The binder covers a largely helical surface of a PIN domain-containing protein from Cyanophyceae, where nonpolar side chains lie among glutamates, glutamines and exposed loop backbone.

Target sequence: MLQKVIVDTSVLVASIDQSERHHTWVVQQLEQMEPPLLTCEAVISETWFLLGRVRGAREAFLPYLEQEQLQVVFSLESEIASVLALMKRYESVPASLADAELVRMAELYPRSSVFTLDSDFQIYRKYRDIPIPLIFPSV

Starting binder, a nanobody: QVQLVESGGALVQPGGSLRLSCAASGFTISGLMMRWYRQAPGKEREWVAGMLGVLGYASYEDSVKGRFTISRDDARNTVYLQMNSLKPEDTAVYYCNVFYKRNYWGQGTQVTVSS

Computed backbone of the complex, before any changes:
């Protein structure tokens, strides 16, 4: 069993917005996981922005942060060189800042999986060559 | 002080119904993931149902889908598990669970389904 789950923007949005294609699957996965889930500030910022278009969604997201269901465990300042290298390596995908931070988190937490709906994570590698373990819908 | 207290466990006949309650104190349940687990004798504790977040999205383990319903009363700070069409394999101690800075568990309530 993997010890840590790193979560991206797509999962957080789908957990709150019922109209998202994978909403039901995401909710079922989350309810079987043990909090806290790990993430970074870039993901929080993206999630907040996207939820602004859905009535009441930002209010539903606040308790994830307030009640520590999510933990922000990444310092961009401490990891800036690694993050910039990842952004350059995956420039053609293209990787966002959030993507690069999550890939770096997968390197910092070697017994982790990235919980994502974004198929680009099948392209990214940790330690240059190792596939990132994913929690990802099969269909 | 965070506390969870389950109640409502009983002996029932197969096909019967039962409603479990989990009264929470020391925190507000509406923004948290509230879950029910069960543990049969000699088996590991298994997840049964959960309710996610302020919007209260529910999900269920496959063997209980359509028979069990999780619900929440925010005014009473209480989570419920309505169990219908009970089977002998549903016999277990049922536990309420929440993560609020750490995992909290109730003491459990015994459900026995036998003819």
């Amino acid at each position: 069993m993997l010890q840590k789950v790193i979560v991206d923007t797509s999962v957080l949005v789908a957990s709150i917005d019922q109209s998202e294609r994978h909403h039901t699957w995401v909710v079922q996965q989350l309810e079987q996981m043990e909090p806290p889930l790990l993430t970074c500030e870039a993901v929080i910022s993206e999630t907040w922005f996207l939820l602004g278009r859905v009535r009441g969604a930002r209010e539903a997201f606040l308790p994830y942060l307030e009640q520590e269901q999510l933990q922000v465990v990444f310092s961009l300042e401490s990891e800036i060189a690694s993050v910039l290298a990842l952004m350059k390596r995956y420039e053609s995908v293209p990787a966002s800042l959030a993507d690069a931070e999550l890939v770096r988190m997968a390197e910092l937490y070697p017994r982790s999986s990235v919980f994502t709906l974004d198929s680009d994570f099948q392209i990214y590698r940790k330690y240059r060559d190792i596939p990132i373990p994913l929690i990802f819908p099969s269909v | 002080q965070v506390q969870l207290v389950e109640s409502g466990g009983a002996l029932v006949q197969p096909g019967g119904s039962l409603r479990l309650s989990c009264a929470a104190s020391g925190f507000t349940i509406s923004g948290l993931m509230m879950r029910w687990y069960r543990q049969a004798p000699g088996k590991e504790r298994e997840w049964v149902a959960g309710m996610l977040g302020v919007l209260g999205y529910a999900s269920y383990e496959d063997s209980v889908k359509g028979r069990f319903t999780i619900s929440r009363d925010d005014a009473r700070n209480t989570v419920y598990l309505q169990m219908n069409s009970l089977k002998p394999e549903d016999t277990a101690v049922y536990y309420c669970n929440v993560f609020y800075k750490r995992n909290y568990w109730g003491q459990g309530t015994q459900v026995t389904v036998s003819s």

Residues are numbered sequentially along each chain, without an antibody numbering scheme. The complexes are computer models, so every binding outcome is a prediction, not a measurement. Each variant is compared with the parent sequence, the best design up to that point.

## Arg35Trp

Binder Arg35, in CDR1, hydrogen-bonds to the backbone of target Met33. Arg35Trp is predicted to be a heavy loser for binding, and the parent stays. The variant cannot be placed reliably on the target, perhaps because a rigid indole cannot reproduce arginine's flexible polar reach.

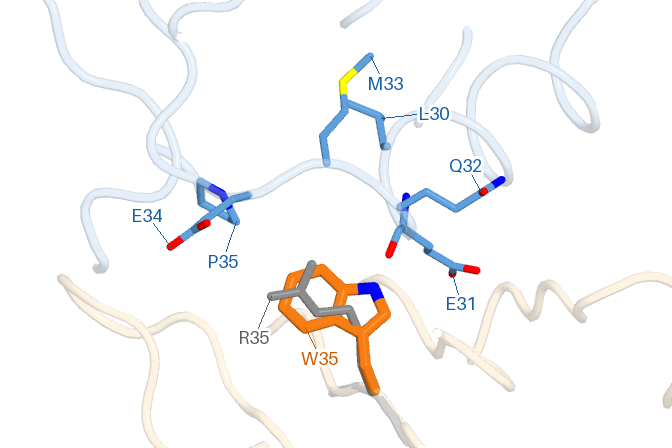
Arg35Trp overlaid on the parent's pose near target Met33 and Glu34, with the old side chain gray, the new one orange and the target blue. Only one of the repeated predictions is pictured each time, with dashes for its possible hydrogen bonds; the text follows the consensus of the predictions, so the two can differ.

## Tyr100Asn

Binder Tyr100, in CDR3, rests against target Gln67. The predicted binding outlook for Tyr100Asn is strongly positive, and it becomes the parent. Asparagine only grazes Gln67, but binder Arg35 gains a salt bridge to target Glu34, while binder Met33 shifts toward target Pro35. Removing the ring may let the interface settle differently.

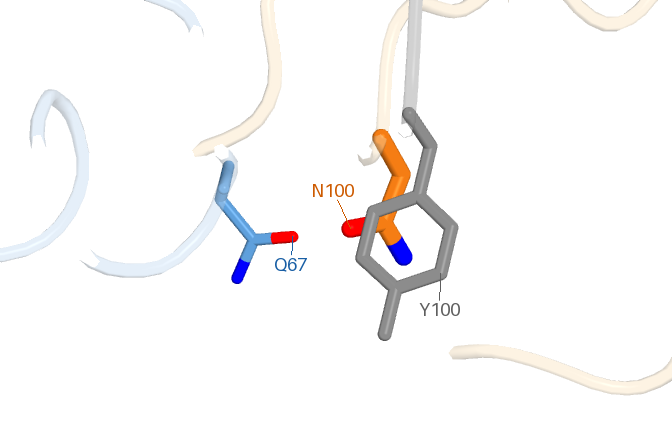
Tyr100Asn beside target Gln67.

## Tyr57Ser

Binder Tyr57, in CDR2, contacts target Ile16, Gln18, His23 and Val27 and hydrogen-bonds to the Ile16 backbone. With Tyr57Ser, predicted affinity declines sharply. Serine bonds to His23 and still meets Val27, but seems too short to span this patch. Binder Arg35 also loses its salt bridge.

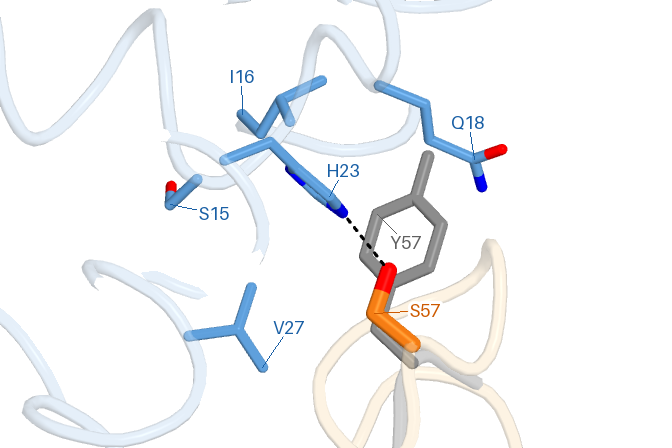
Tyr57Ser among target Ile16, Gln18, His23 and Val27.

## Phe99Tyr

Binder Phe99, in CDR3, lies against target Pro35, Glu68 and Gln69. Phe99Tyr is predicted to be about neutral, so phenylalanine stays. Tyrosine keeps Pro35 and Gln69 but loses Glu68, and its hydroxyl appears to add nothing.

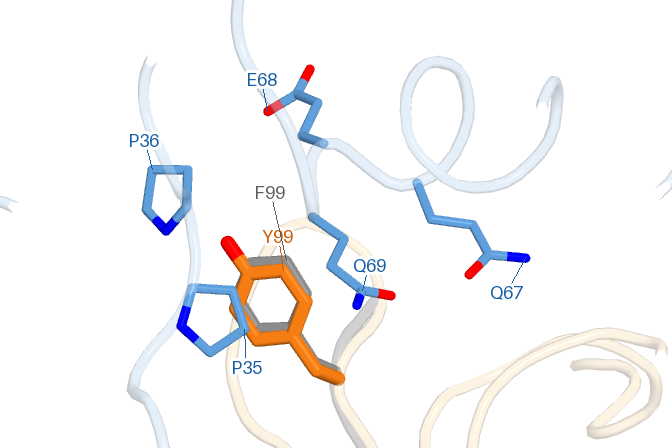
Phe99Tyr near target Pro35, Glu68 and Gln69.

## Tyr57His

Tyr57His puts a smaller ring where binder Tyr57 reaches from target Val27 to the Ile16 backbone. The modeled outlook is strongly negative. Histidine contacts only target Gln18, and the salt bridge from binder Arg35 disappears again. Aromatic character apparently falls short without tyrosine's length and hydroxyl.

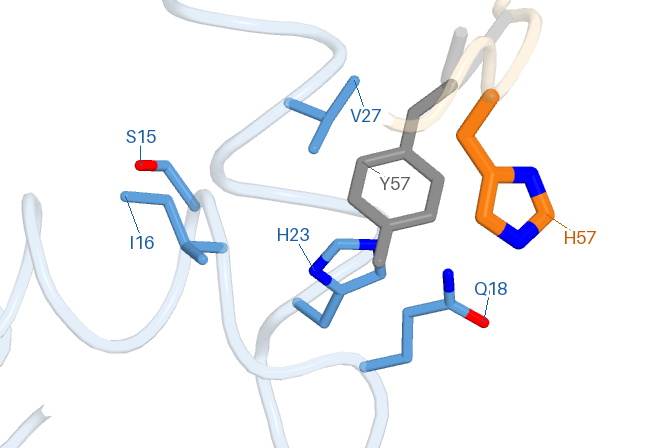
Tyr57His near target Ile16, Gln18, His23 and Val27.

## Ser59Thr/Phe99Leu/Asn100Tyr

Binder Ser59, in CDR2, touches target Gln28 and bonds to Glu31 through both backbone and side chain. Binder Phe99 meets target Pro35, and Asn100 grazes target Gln67. With all three changed, predicted affinity falls steeply, and no dependable complex emerges. Restoring Tyr100 undoes an earlier gain, but the individual effects cannot be separated.

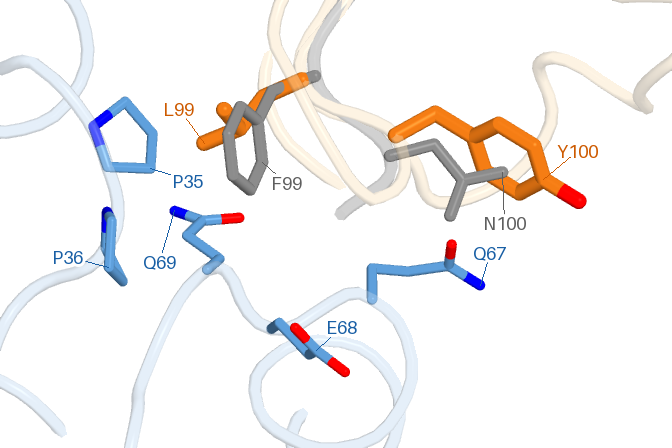
Phe99Leu and Asn100Tyr overlaid on the parent's pose near target Pro35, Gln67 and Gln69.

## Val54Ile

Binder Val54, in CDR2, touches target Ala60. Val54Ile comes out roughly neutral for predicted binding and is not retained. Isoleucine meets target Pro63 instead, apparently trading one small nonpolar contact for another.

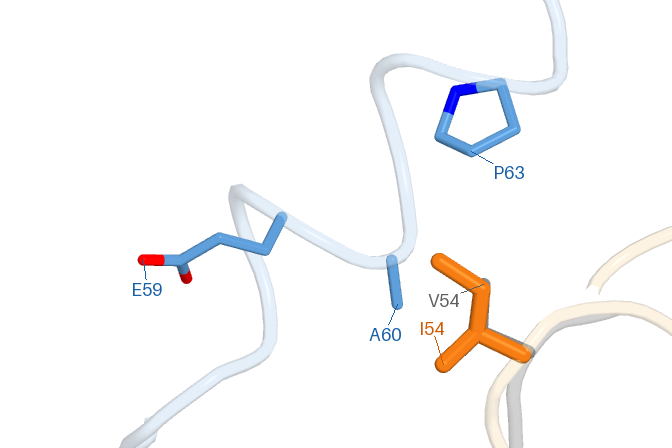
Val54Ile beside target Ala60 and Pro63.

## Leu32Gln/Ser59Lys/Asn103Trp

Binder Leu32, in CDR1, leans on target Gln67, while Ser59 and CDR3's Asn103 hydrogen-bond to target Glu31 and Glu34, respectively. The computed outlook for this combination is strongly negative, with no trustworthy binding geometry. Larger side chains may disrupt those short polar links, though no change is individually implicated.

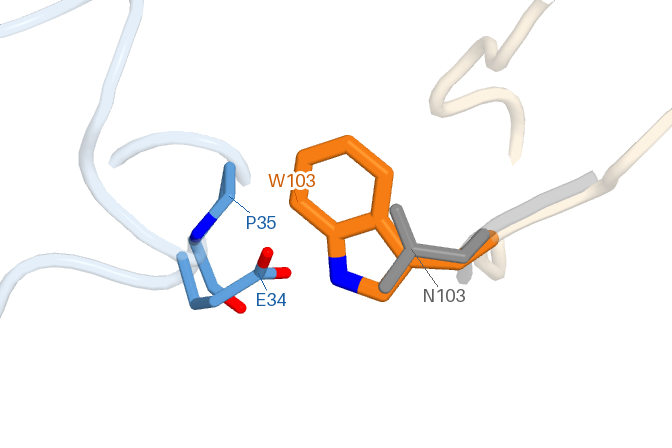
Asn103Trp overlaid on the parent's pose beside target Glu34 and Pro35.

## Leu55Val

Binder Leu55, in CDR2, rests on target Ala60. With Leu55Val, expected affinity drops sharply, and the binder's placement becomes uncertain. Valine may be too short, although so modest a contact hardly explains so large a loss.

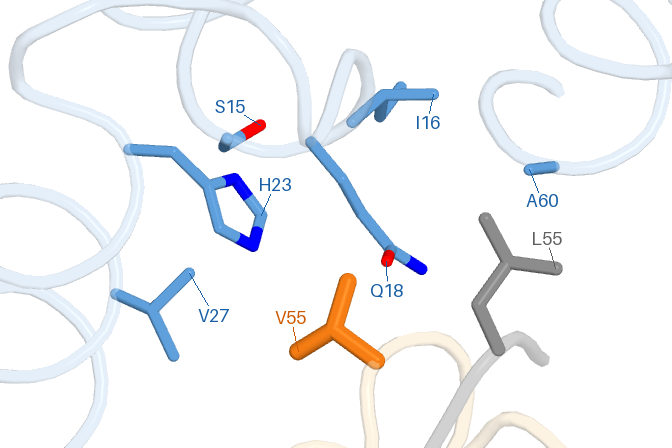
Leu55Val with target Ile16, Val27 and Ala60.

## Arg35His

Binder Arg35 now links the backbone of target Met33 with the Glu34 carboxylate. Arg35His is another heavy predicted loser, yielding no reliable complex. Histidine is shorter and mostly uncharged at neutral pH, so it probably cannot maintain these links.

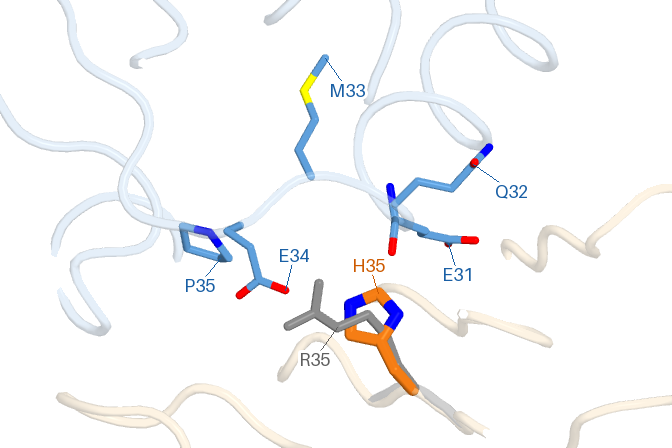
Arg35His overlaid on the parent's pose near target Met33 and Glu34.

## Phe99Trp

Phe99Trp enlarges the binder ring lying against target Pro35, Glu68 and Gln69. The predicted outlook is positive, and this variant becomes the parent. Tryptophan keeps those contacts, reaches target Pro36 and hydrogen-bonds to the backbone of Gln67 and Glu68. Its broad face and ring NH likely suit prolines flanked by exposed carbonyls.

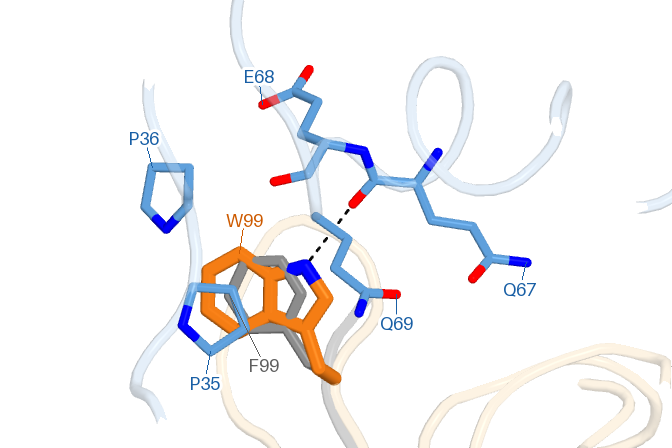
Phe99Trp among target Pro35, Pro36, Gln67, Glu68 and Gln69.

## Gly50Val

Binder Gly50, in CDR2, makes only glancing contact with target Glu31. With Gly50Val, predicted affinity declines severely, and the model finds no convincing arrangement. A branched side chain may crowd Glu31 or neighboring binder residues.

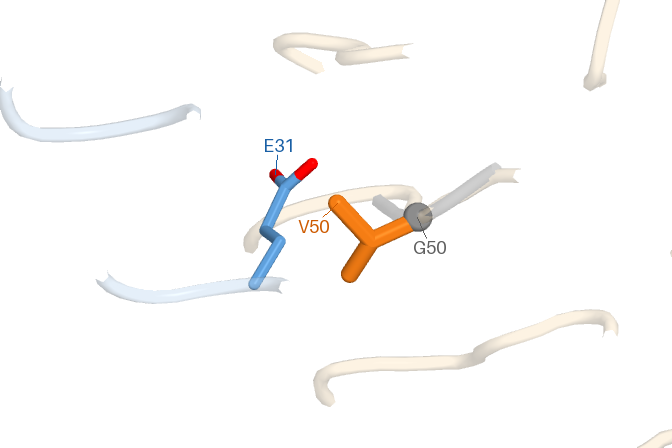
Gly50Val overlaid on the parent's pose beside target Glu31.

## Leu52Met/Tyr57Ile/Ser59Ala

In CDR2, binder Leu52 contacts target Val27, Leu30 and Glu31, Tyr57 reaches target Ile16, and Ser59 bonds to Glu31. Together these changes are predicted to weaken binding greatly. Methionine adds target Tyr64, but isoleucine retains only Val27, and alanine loses the side-chain bond to Glu31. Removing Tyr57 is a plausible cause, given the earlier variants, but is not isolated here.

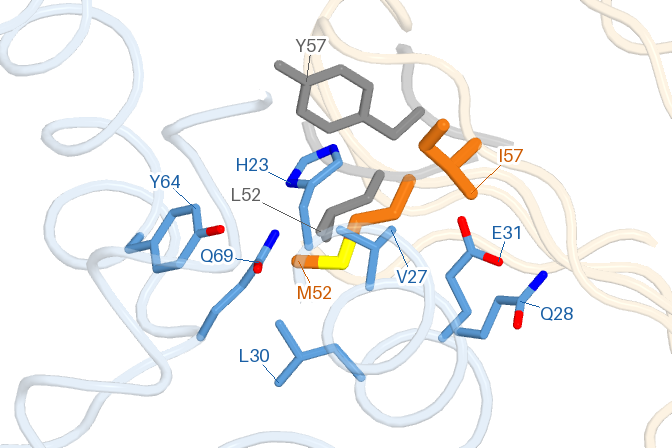
Leu52Met and Tyr57Ile near target His23, Val27, Leu30 and Tyr64.

## Val54Ile/Leu55Phe/Ala58Thr

In this parent, binder Val54 skims target Pro63, Leu55 rests on target Ala60, and Ala58, also in CDR2, brushes target Glu31. The modeled outlook is positive, and all three changes enter the parent. Isoleucine contacts Ala60, phenylalanine spreads over target Ile16, Gly56, Ala57 and Ala60, and threonine lightly meets Val27 and Glu31. The ring's wider nonpolar coverage is a likely contributor, since Val54Ile alone was neutral in an earlier parent, but the credit belongs to the set.

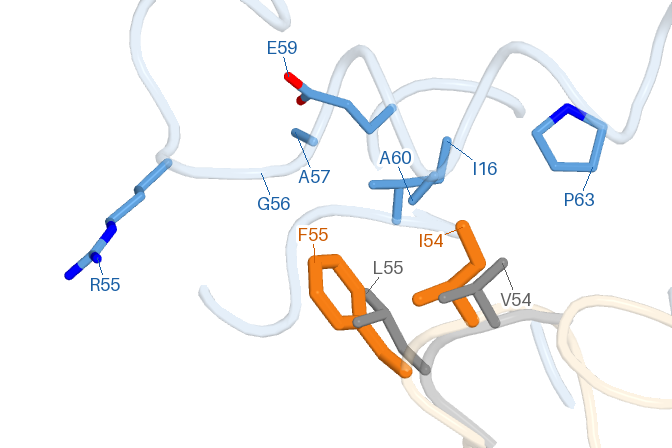
Leu55Phe and Val54Ile near target Ile16, Gly56, Ala57 and Ala60.

## Met33Ser/Arg35His/Gly50Ser

Binder Met33, in CDR1, contacts target Glu31 and Pro35. Binder Arg35 bonds to target Glu34 and the backbone of Glu31 and Met33, while Gly50 skims Glu31. For this variant, computed affinity falls steeply, and no credible complex forms. Arg35His alone was already damaging, so the serines cannot be judged.

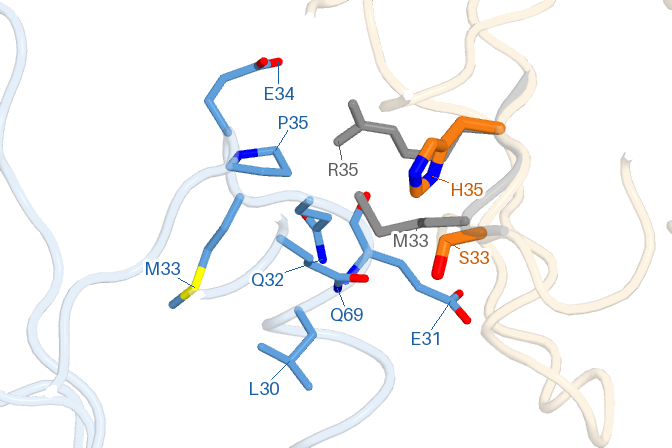
Arg35His and Met33Ser overlaid on the parent's pose near target Glu31, Glu34 and Pro35.

## Ser59Asp

Binder Ser59 touches target Gln28 and offers its hydroxyl to Glu31. Ser59Asp is predicted to be far worse for binding. Aspartate preserves the Gln28 contact and the backbone bond to Glu31 but loses the side-chain bond. Replacing a donor with a negative charge beside glutamate probably adds repulsion.

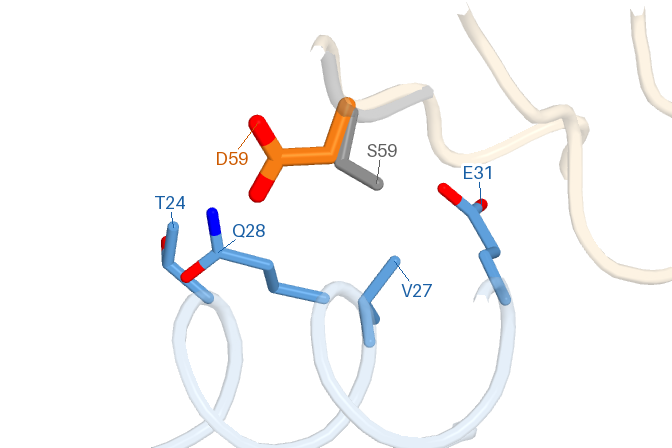
Ser59Asp beside target Gln28 and Glu31.

## Arg35Lys/Leu52Trp/Ser59Thr

Binder Arg35 pairs with target Glu34, Leu52 covers target Val27 and Leu30, and Ser59 bonds to target Glu31. The predicted outlook for changing all three is strongly negative. Tryptophan gains hydrogen bonds to target Tyr64 and the Ser15 backbone. However, lysine loses the links to target Met33 and Glu34, and threonine loses those to Glu31. The new contacts apparently cannot offset these losses, though no single change is isolated.

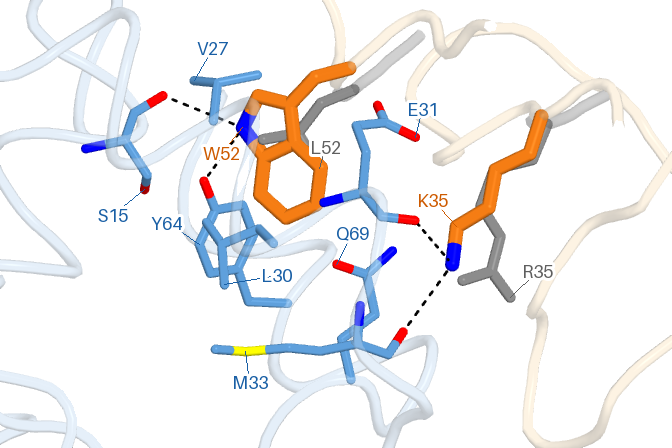
Leu52Trp and Arg35Lys near target Ser15, Glu31, Met33 and Tyr64.

## What the target favors

The best design carries Val54Ile/Leu55Phe/Ala58Thr/Phe99Trp/Tyr100Asn. It has a confidently modeled interface and is predicted to bind far better than the starting nanobody.

Final sequence: QVQLVESGGALVQPGGSLRLSCAASGFTISGLMMRWYRQAPGKEREWVAGMLGIFGYTSYEDSVKGRFTISRDDARNTVYLQMNSLKPEDTAVYYCNVWNKRNYWGQGTQVTVSS

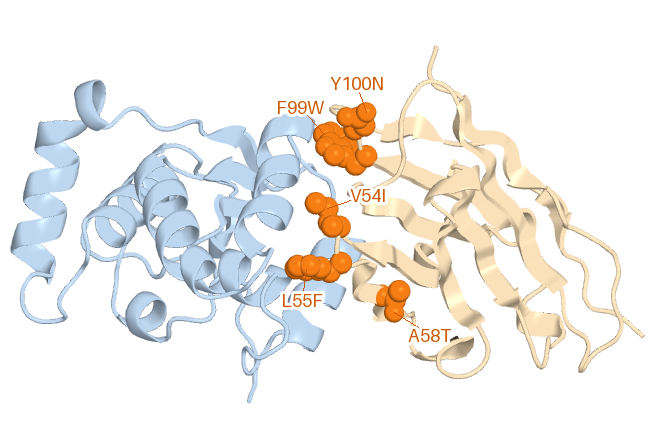
The final complex, with the target pale blue, the binder pale orange and the changed side chains as orange spheres.

The predictions favor a polar network around target Glu31, Met33 and Glu34, supplied by arginine at binder position 35 and serine at 59. Binder Trp47, Leu52 and Asn103 also bond to this stretch, though none was tested alone.

Around that network, they favor aromatic coverage. Tyrosine at binder position 57 reaches the backbone of target Ile16, and tryptophan at 99 spans target Pro35, Pro36 and the backbone around Gln67. Phenylalanine at 55, accompanied by Ile54 and Thr58, covers the patch around target Ala60.

Bulk does not help everywhere, since the models prefer asparagine to tyrosine at binder position 100 and glycine to valine at 50. They also argue against replacing Arg35, shortening the side chains at 55 or 57, and placing a negative charge at 59 beside target Glu31.